Mutating a minibinder against an Agaricales serine protease inhibitor

The target was a serine protease inhibitor from Agaricales.

Target sequence: MSLESGPYTIRNGGRAIGRAQREDRSLRPKGVFVLPPDVEPPVFDIEKLDSGNYTIKAKGAPTTQINNLVFALLIEEERAEKWQIVHIPQHGRHKYIIQANDQVNGWVAPEDPEQQILSRPLIIFPSEPPQYPPNEIFEIIPVYN

Starting binder: NENRRNYTEADALELVDRLNAALRESGHKEAEFKLMKGPKGVFIVIGPESREAGLAAWREVMK

Predicted complex (target, then binder):
């Protein structure tokens, strides 16, 4: 199932994903993290492009991969990644993997709390149906008003 | 900012070698990870049939 453009929350293993609650005031790229428990899940703006890839914006800043980490860009937005968002129904209705356009890397949530989302090669285990590891599975839920 | 890059295909192949070394060190000599290119041209690491063995090696290598 292809995502439509719109506002979404993103979770991994019940853990909210987003920019940190406190950030320095610089214009340097801002990390995207596994957030602490009980944080109100932030809203991402996800836009489907004509190519079928997506932009994913955190607080208005488009995301990209830099040095195997996921960042939101406050400036130089032309460096934004055009993500593939692939539905993985074997893991549930709102379950996805998020892959870079470089066709090698994808989002990986670290096991430790409050750590930055990684961008690195994804793994799949052969079975019927094939299974992704939990830290590569993102729950992407529309925000309705 | 330095012009560092994310994982390439060559880096992914090296990752597979590290994962397979971890499998061998844990006694799973007939299990293997493979790097495969899927139908949409996306590289993905295919784990062994034993998910338990694969996850253990994955955690060892990926922290």
């Amino acid at each position: 199932m292809s995502l439509e453009s719109g506002p979404y929350t993103i979770r991994n293993g019940g853990r909210a994903i987003g920019r940190a609650q406190r950030e320095d005031r610089s214009l340097r790229p801002k990390g995207v993290f596994v957030l602490p428990p009980d944080v109100e899940p932030p809203v991402f703006d996800i836009e489907k492009l004509d190519s079928g890839n997506y932009t994913i914006k955190a607080k208005g800043a488009p995301t990209t991969q830099i040095n195997n980490l996921v960042f939101a860009l406050l400036i130089e937005e032309e460096r934004a990644e055009k993500w593939q968002i692939v539905h993985i129904p074997q893991h549930g209705r709102h379950k996805y993997i998020i892959q870079a356009n470089d066709q090698v890397n994808g989002w990986v949530a670290p096991e430790d709390p409050e750590q930055q989302i990684l961008s690195r090669p994804l793994i799949i285990f052969p079975s019927e149906p094939p299974q992704y590891p939990p830290n590569e599975i993102f729950e992407i839920i529309p925000v309705y008003n | 900012n330095e012009n560092r890059r994310n994982y390439t295909e060559a880096d992914a192949l090296e990752l597979v070698d590290r994962l397979n070394a971890a499998l061998r060190e844990s006694g799973h000599k007939e299990a293997e990870f493979k790097l495969m290119k899927g139908p949409k041209g996306v590289f993905i690491v295919i784990g062994p049939e034993s998910r338990e063995a694969g996850l253990a090696a994955w955690r060892e290598v990926m922290k």

All structures and changes in binding described here were predicted by computation, and none was confirmed by measurement.

The first mutant of the binder, Y7F/I44M, was predicted to bind about as tightly as the starting design, which remained the incumbent. F7 kept the tyrosine's packing against target N68, R120 and P121, suggesting that the hydroxyl was dispensable. On the binder's second strand, M44 still touched target I124 and Y132 and also reached L122, without a net benefit.

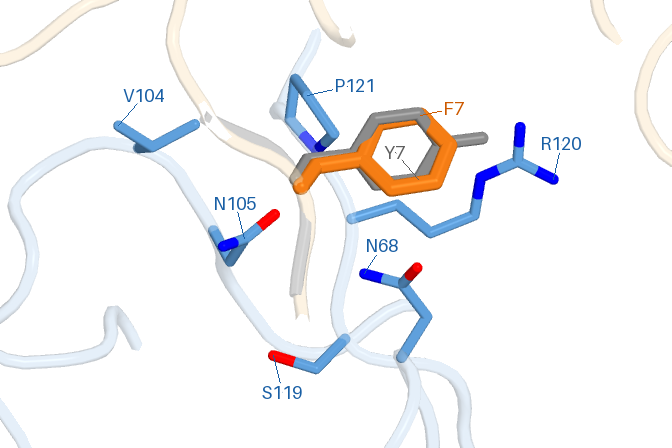
Y7F near target N68, R120 and P121, with the old side chain gray, the new one orange and target residues blue. Each close-up shows one of several predicted models, with close polar atoms joined by dashes; the text follows the consensus of the predictions, so the two can differ.

N6H/G54W badly underperformed the incumbent in silico, and no reliable complex emerged. The loop residue N6 had hydrogen-bonded to the target backbone at Q65, N67 and N68, while G54, in the second helix, had just grazed target F125. Histidine may have disrupted those bonds, or tryptophan may have been too bulky.

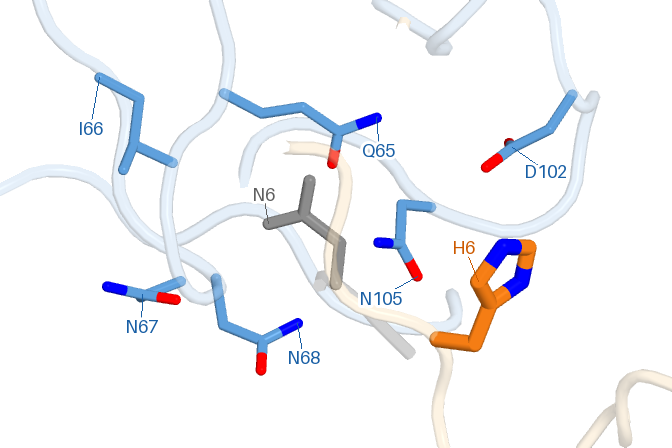
N6H with target Q65, N67 and N68.

R5I/G54L/L55F was predicted to bind far more weakly, again without a dependable pose. Binder R5 had only brushed target N67, but L55 had rested on target F125. Enlarging two adjacent helix residues could have crowded that ring.

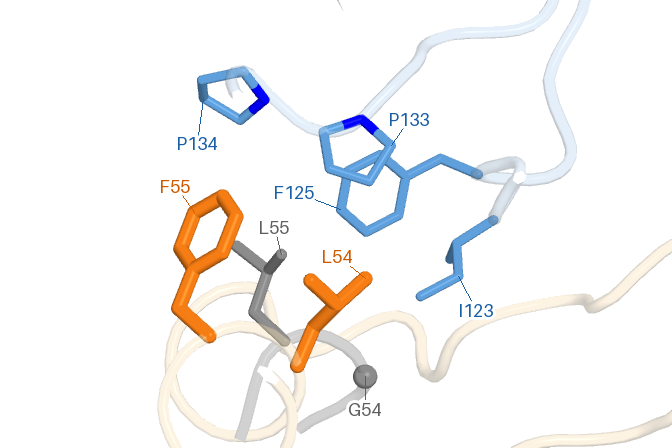
L55F and G54L with target I123, F125, P133 and P134.

N6E/F43L also underperformed by a wide margin in silico and could not be placed with confidence. Binder F43 had paired with target Q103 through its backbone, which leucine could in principle still do. Suspicion therefore fell on E6, whose carboxylate cannot donate hydrogen bonds as an asparagine amide does.

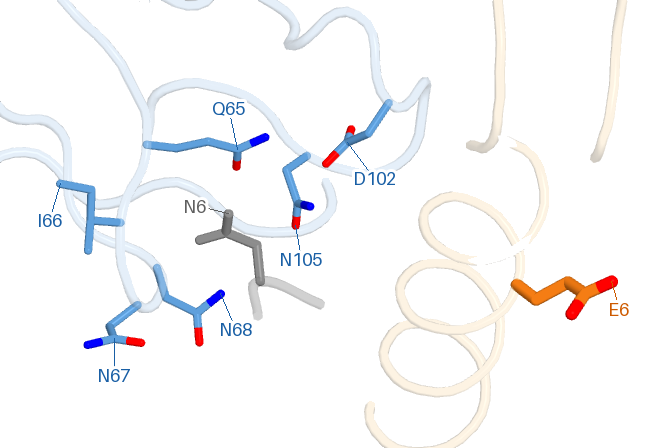
N6E overlaid on the earlier design's pose, with target Q65, N67 and N68.

For T8I/R51L, the prediction was weaker binding. In the loop, I8 packed against target D102 and V104, where threonine had hardly made contact. In the second helix, L51 kept target F125 but lost Q131. The binder shifted, N6 lost its bonds to target N67 and N68, and binder R18 came near target R120, a potentially repulsive pairing.

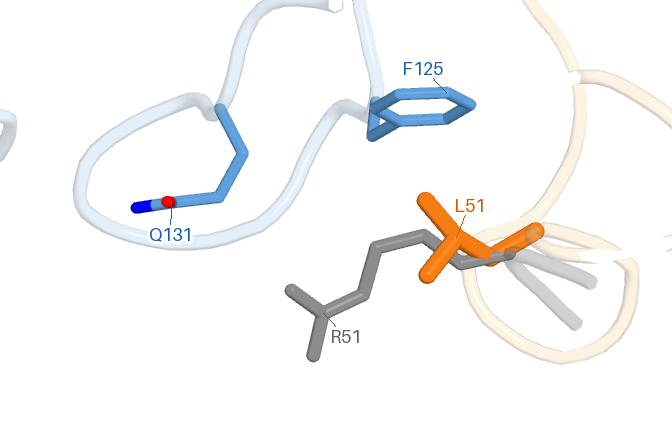
R51L with target F125 and Q131.

N6D/W58F was predicted to bind much more weakly, with no trustworthy pose. Aspartate kept roughly the shape of N6 but gave up its hydrogen-bond donor, and phenylalanine shrank a helix side chain that had leaned on target I123. Either could have contributed.

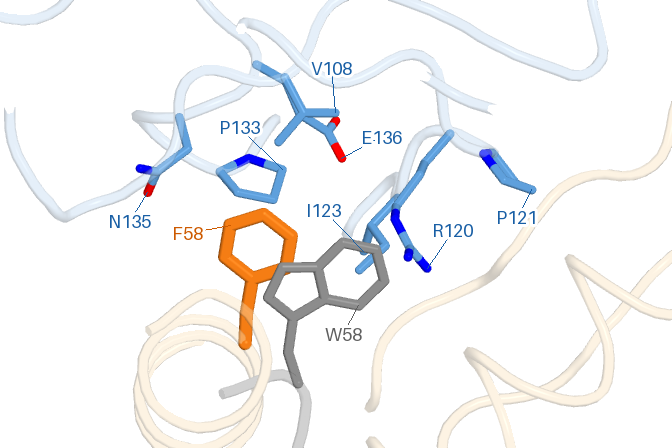
W58F with target R120, I123 and N135.

N6V/Y7M fell far short of the incumbent in silico, and its placement was uncertain. These mutations removed both the amide that bonded to the target backbone and the ring that lay against target N68, R120 and P121, plausibly loosening the whole loop.

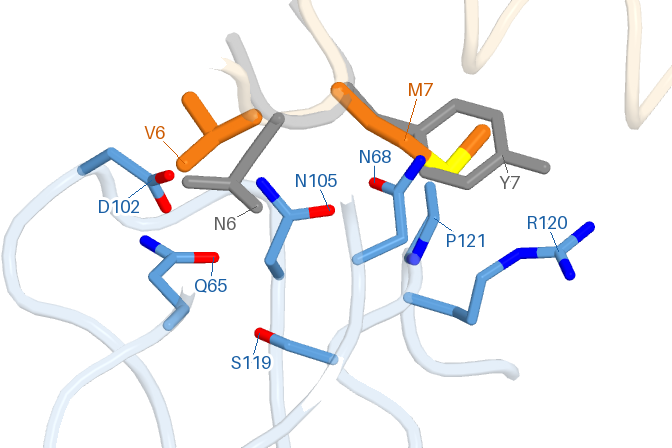
Y7M and N6V with target Q65, N68, R120 and P121.

F43Y/W58D was predicted to bind more tightly and became the incumbent. D58 preserved the contact with target I123 while adding a salt bridge to R120 and a hydrogen bond to N135. Nearby, binder L55 gained packing on target P133 and P134, and binder M62 on target V108. Y43 lost the backbone pairing with target Q103, so the acid, suited to its charged and polar neighbours, seemed the likelier contributor, although it was not tested alone.

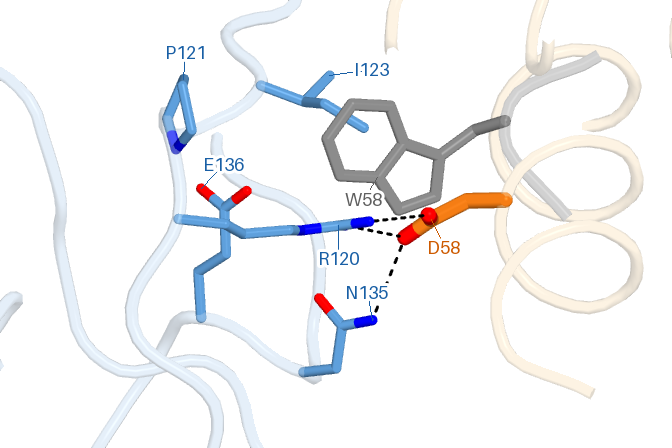
W58D with target R120, I123 and N135.

Y7W/Y43W/I46F underperformed this new incumbent in silico. W7 added hydrogen bonds to target N68 and the S119 backbone, W43 merely skimmed target V104, and F46, just beyond the strand, traded target P126 for I124. The contacts did not clearly explain the decline.

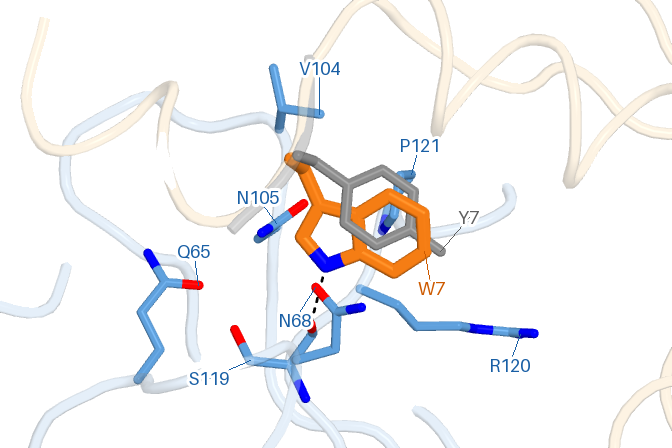
Y7W with target N68, S119, R120 and P121.

N6K/V45T/I46V left predicted binding essentially unchanged, and the incumbent stayed. K6 made no lasting contact, T45 hydrogen-bonded to the backbone of target I124 in place of valine's strand pairing, and V46 lay on target F125 instead of P126. The binder had shifted, so a rearranged interface could apparently compensate for losing N6.

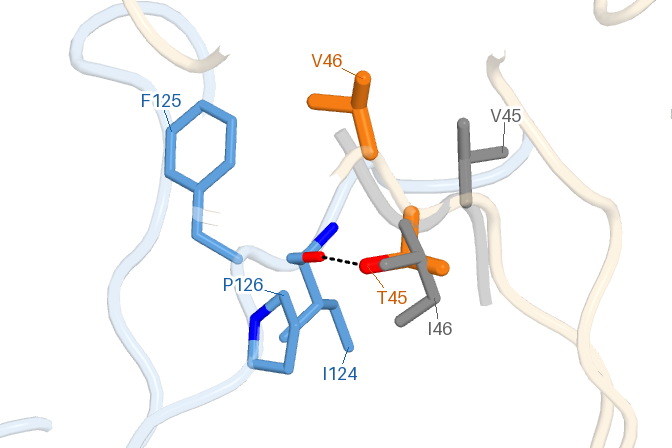
V45T and I46V with target I124, F125 and P126, the old binder overlaid on the new pose.

G47V/M62W was predicted to bind more weakly. G47 had formed a backbone hydrogen bond with target I124, whereas V47 held no stable contact as the pose moved. At the end of the second helix, W62 kept target L118 and R120 but lost V108 and P110. Flexible methionine may have fitted that patch better than a rigid ring.

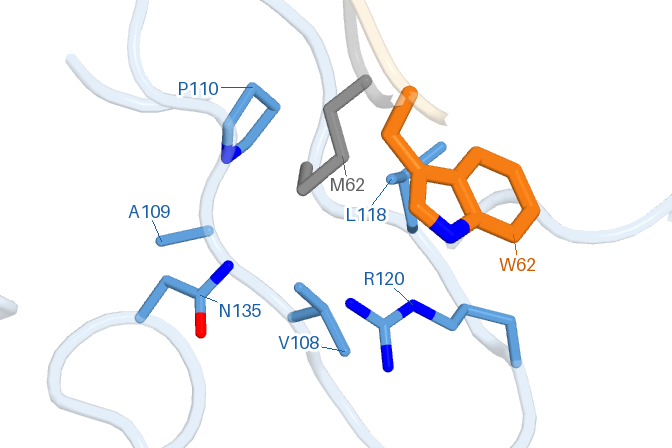
M62W with target V108, P110, L118 and R120.

N6D/G54A/D58W underperformed severely in silico and gave no credible complex. Besides adding a methyl group near target F125, it removed the N6 amide and the acid that had engaged target R120 and N135. Losing both polar anchors was a plausible cause.

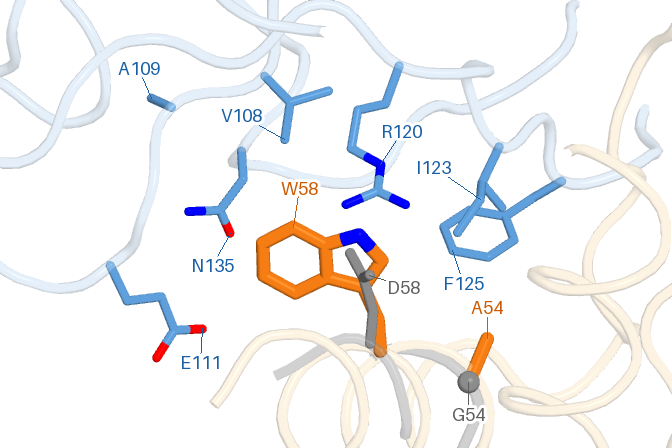
D58W and G54A with target R120, I123, F125 and N135.

D11E/S50H/G54A outperformed the incumbent in silico and replaced it. Neither E11, in the first helix, nor H50, in a loop, held a steady target contact, but A54 now packed against target F125. Alanine may have filled a small gap while stabilizing the helix, though its effect was not isolated. The strand contacts rearranged too: binder V42 paired with the backbone of target Q103, and binder Y43 reached target Q99 and I124.

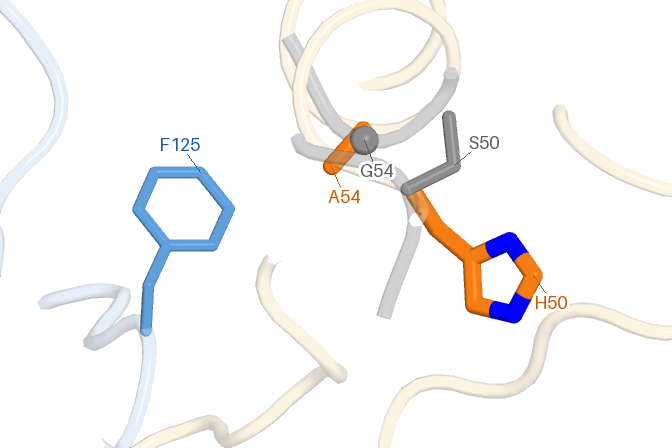
G54A and S50H with target F125.

With Y7L/L55W, binding was predicted to be far weaker. L7 lost all the tyrosine's steady contacts, and W55 exchanged target P133 for F125 while keeping P134. The binder moved, and the recent gains at V42 and Y43 disappeared. The loss of the ring at position 7, the extra bulk at 55, or both may have displaced it.

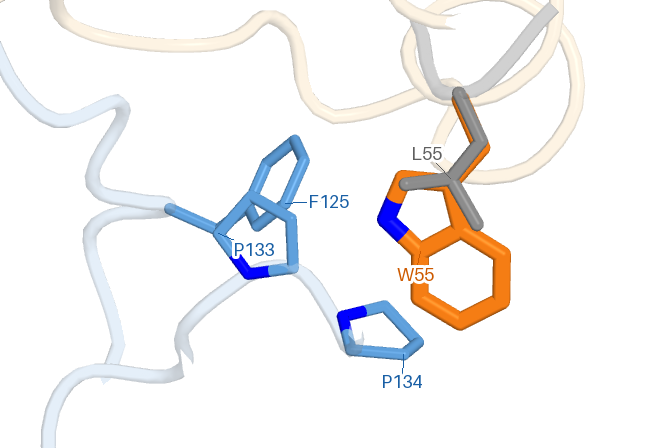
L55W with target F125, P133 and P134.

R5M/L55R greatly underperformed in silico, leaving no convincing pose. Binder R5 had been marginal to the interface, whereas L55 had sat against target P133 and P134. Those nonpolar rings probably suited leucine better than a charged arginine.

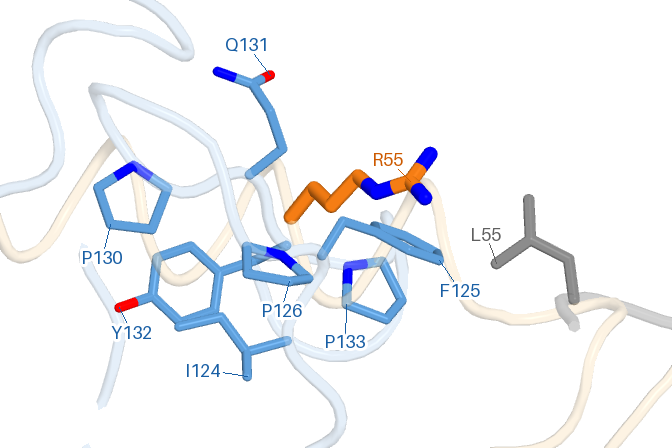
L55R overlaid on the earlier design's pose, with target F125, Y132 and P133.

Y43R/V45A was predicted to bind more tightly and took over as incumbent. R43 retained the hydrogen bond to target Q99 and the packing on I124, and added L122, a reasonable fit for a long side chain with a polar tip. A45 gave up target I124 but kept P126, and the backbone of binder K40 gained a bond to target Q99. The two mutations' contributions could not be separated.

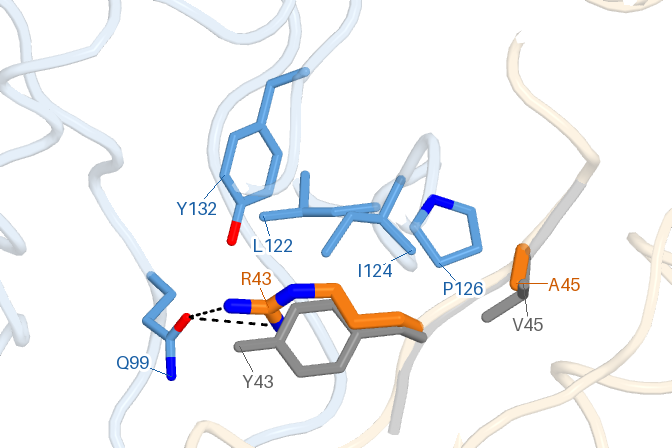
Y43R and V45A with target Q99, L122, I124 and P126.

That mutant was the best overall. It carried D11E/F43R/V45A/S50H/G54A/W58D and was predicted, with a confidently modelled interface, to bind far more tightly than the starting design.

Final binder: NENRRNYTEAEALELVDRLNAALRESGHKEAEFKLMKGPKGVRIAIGPEHREAALAADREVMK

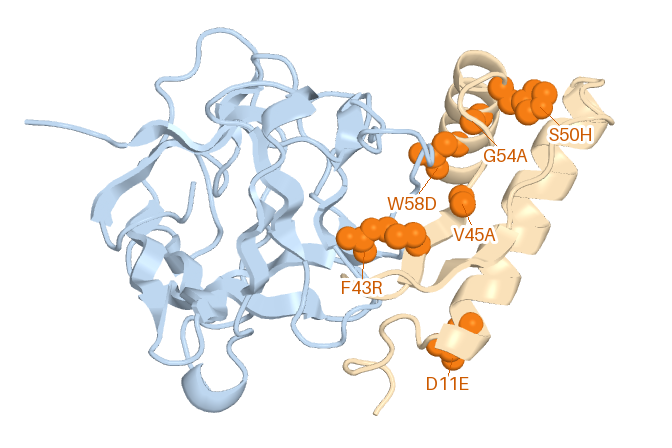
The final complex, with the target pale blue, the binder pale orange and side chains that differ from the start as orange spheres.

Taken together, the predictions favored a binder that paired its backbone with target Q103, L122 and I124, finally through V42, I44 and I46, with a long hydrogen-bonding side chain at 43 reaching target Q99 and a small one at 45. In the early loop, they favored asparagine at 6 against the target backbone and tyrosine or phenylalanine at 7 against target R120 and P121. Along the second helix, they favored alanine at 54 on target F125, leucine at 55 on P133 and P134, aspartate at 58 facing R120 and N135, and methionine at 62 on V108, P110 and L118. The choices to avoid, each seen only alongside other mutations, were acids at 6, nonaromatic residues at 7, valine at 47, and bulkier side chains at 54, 55 and 62.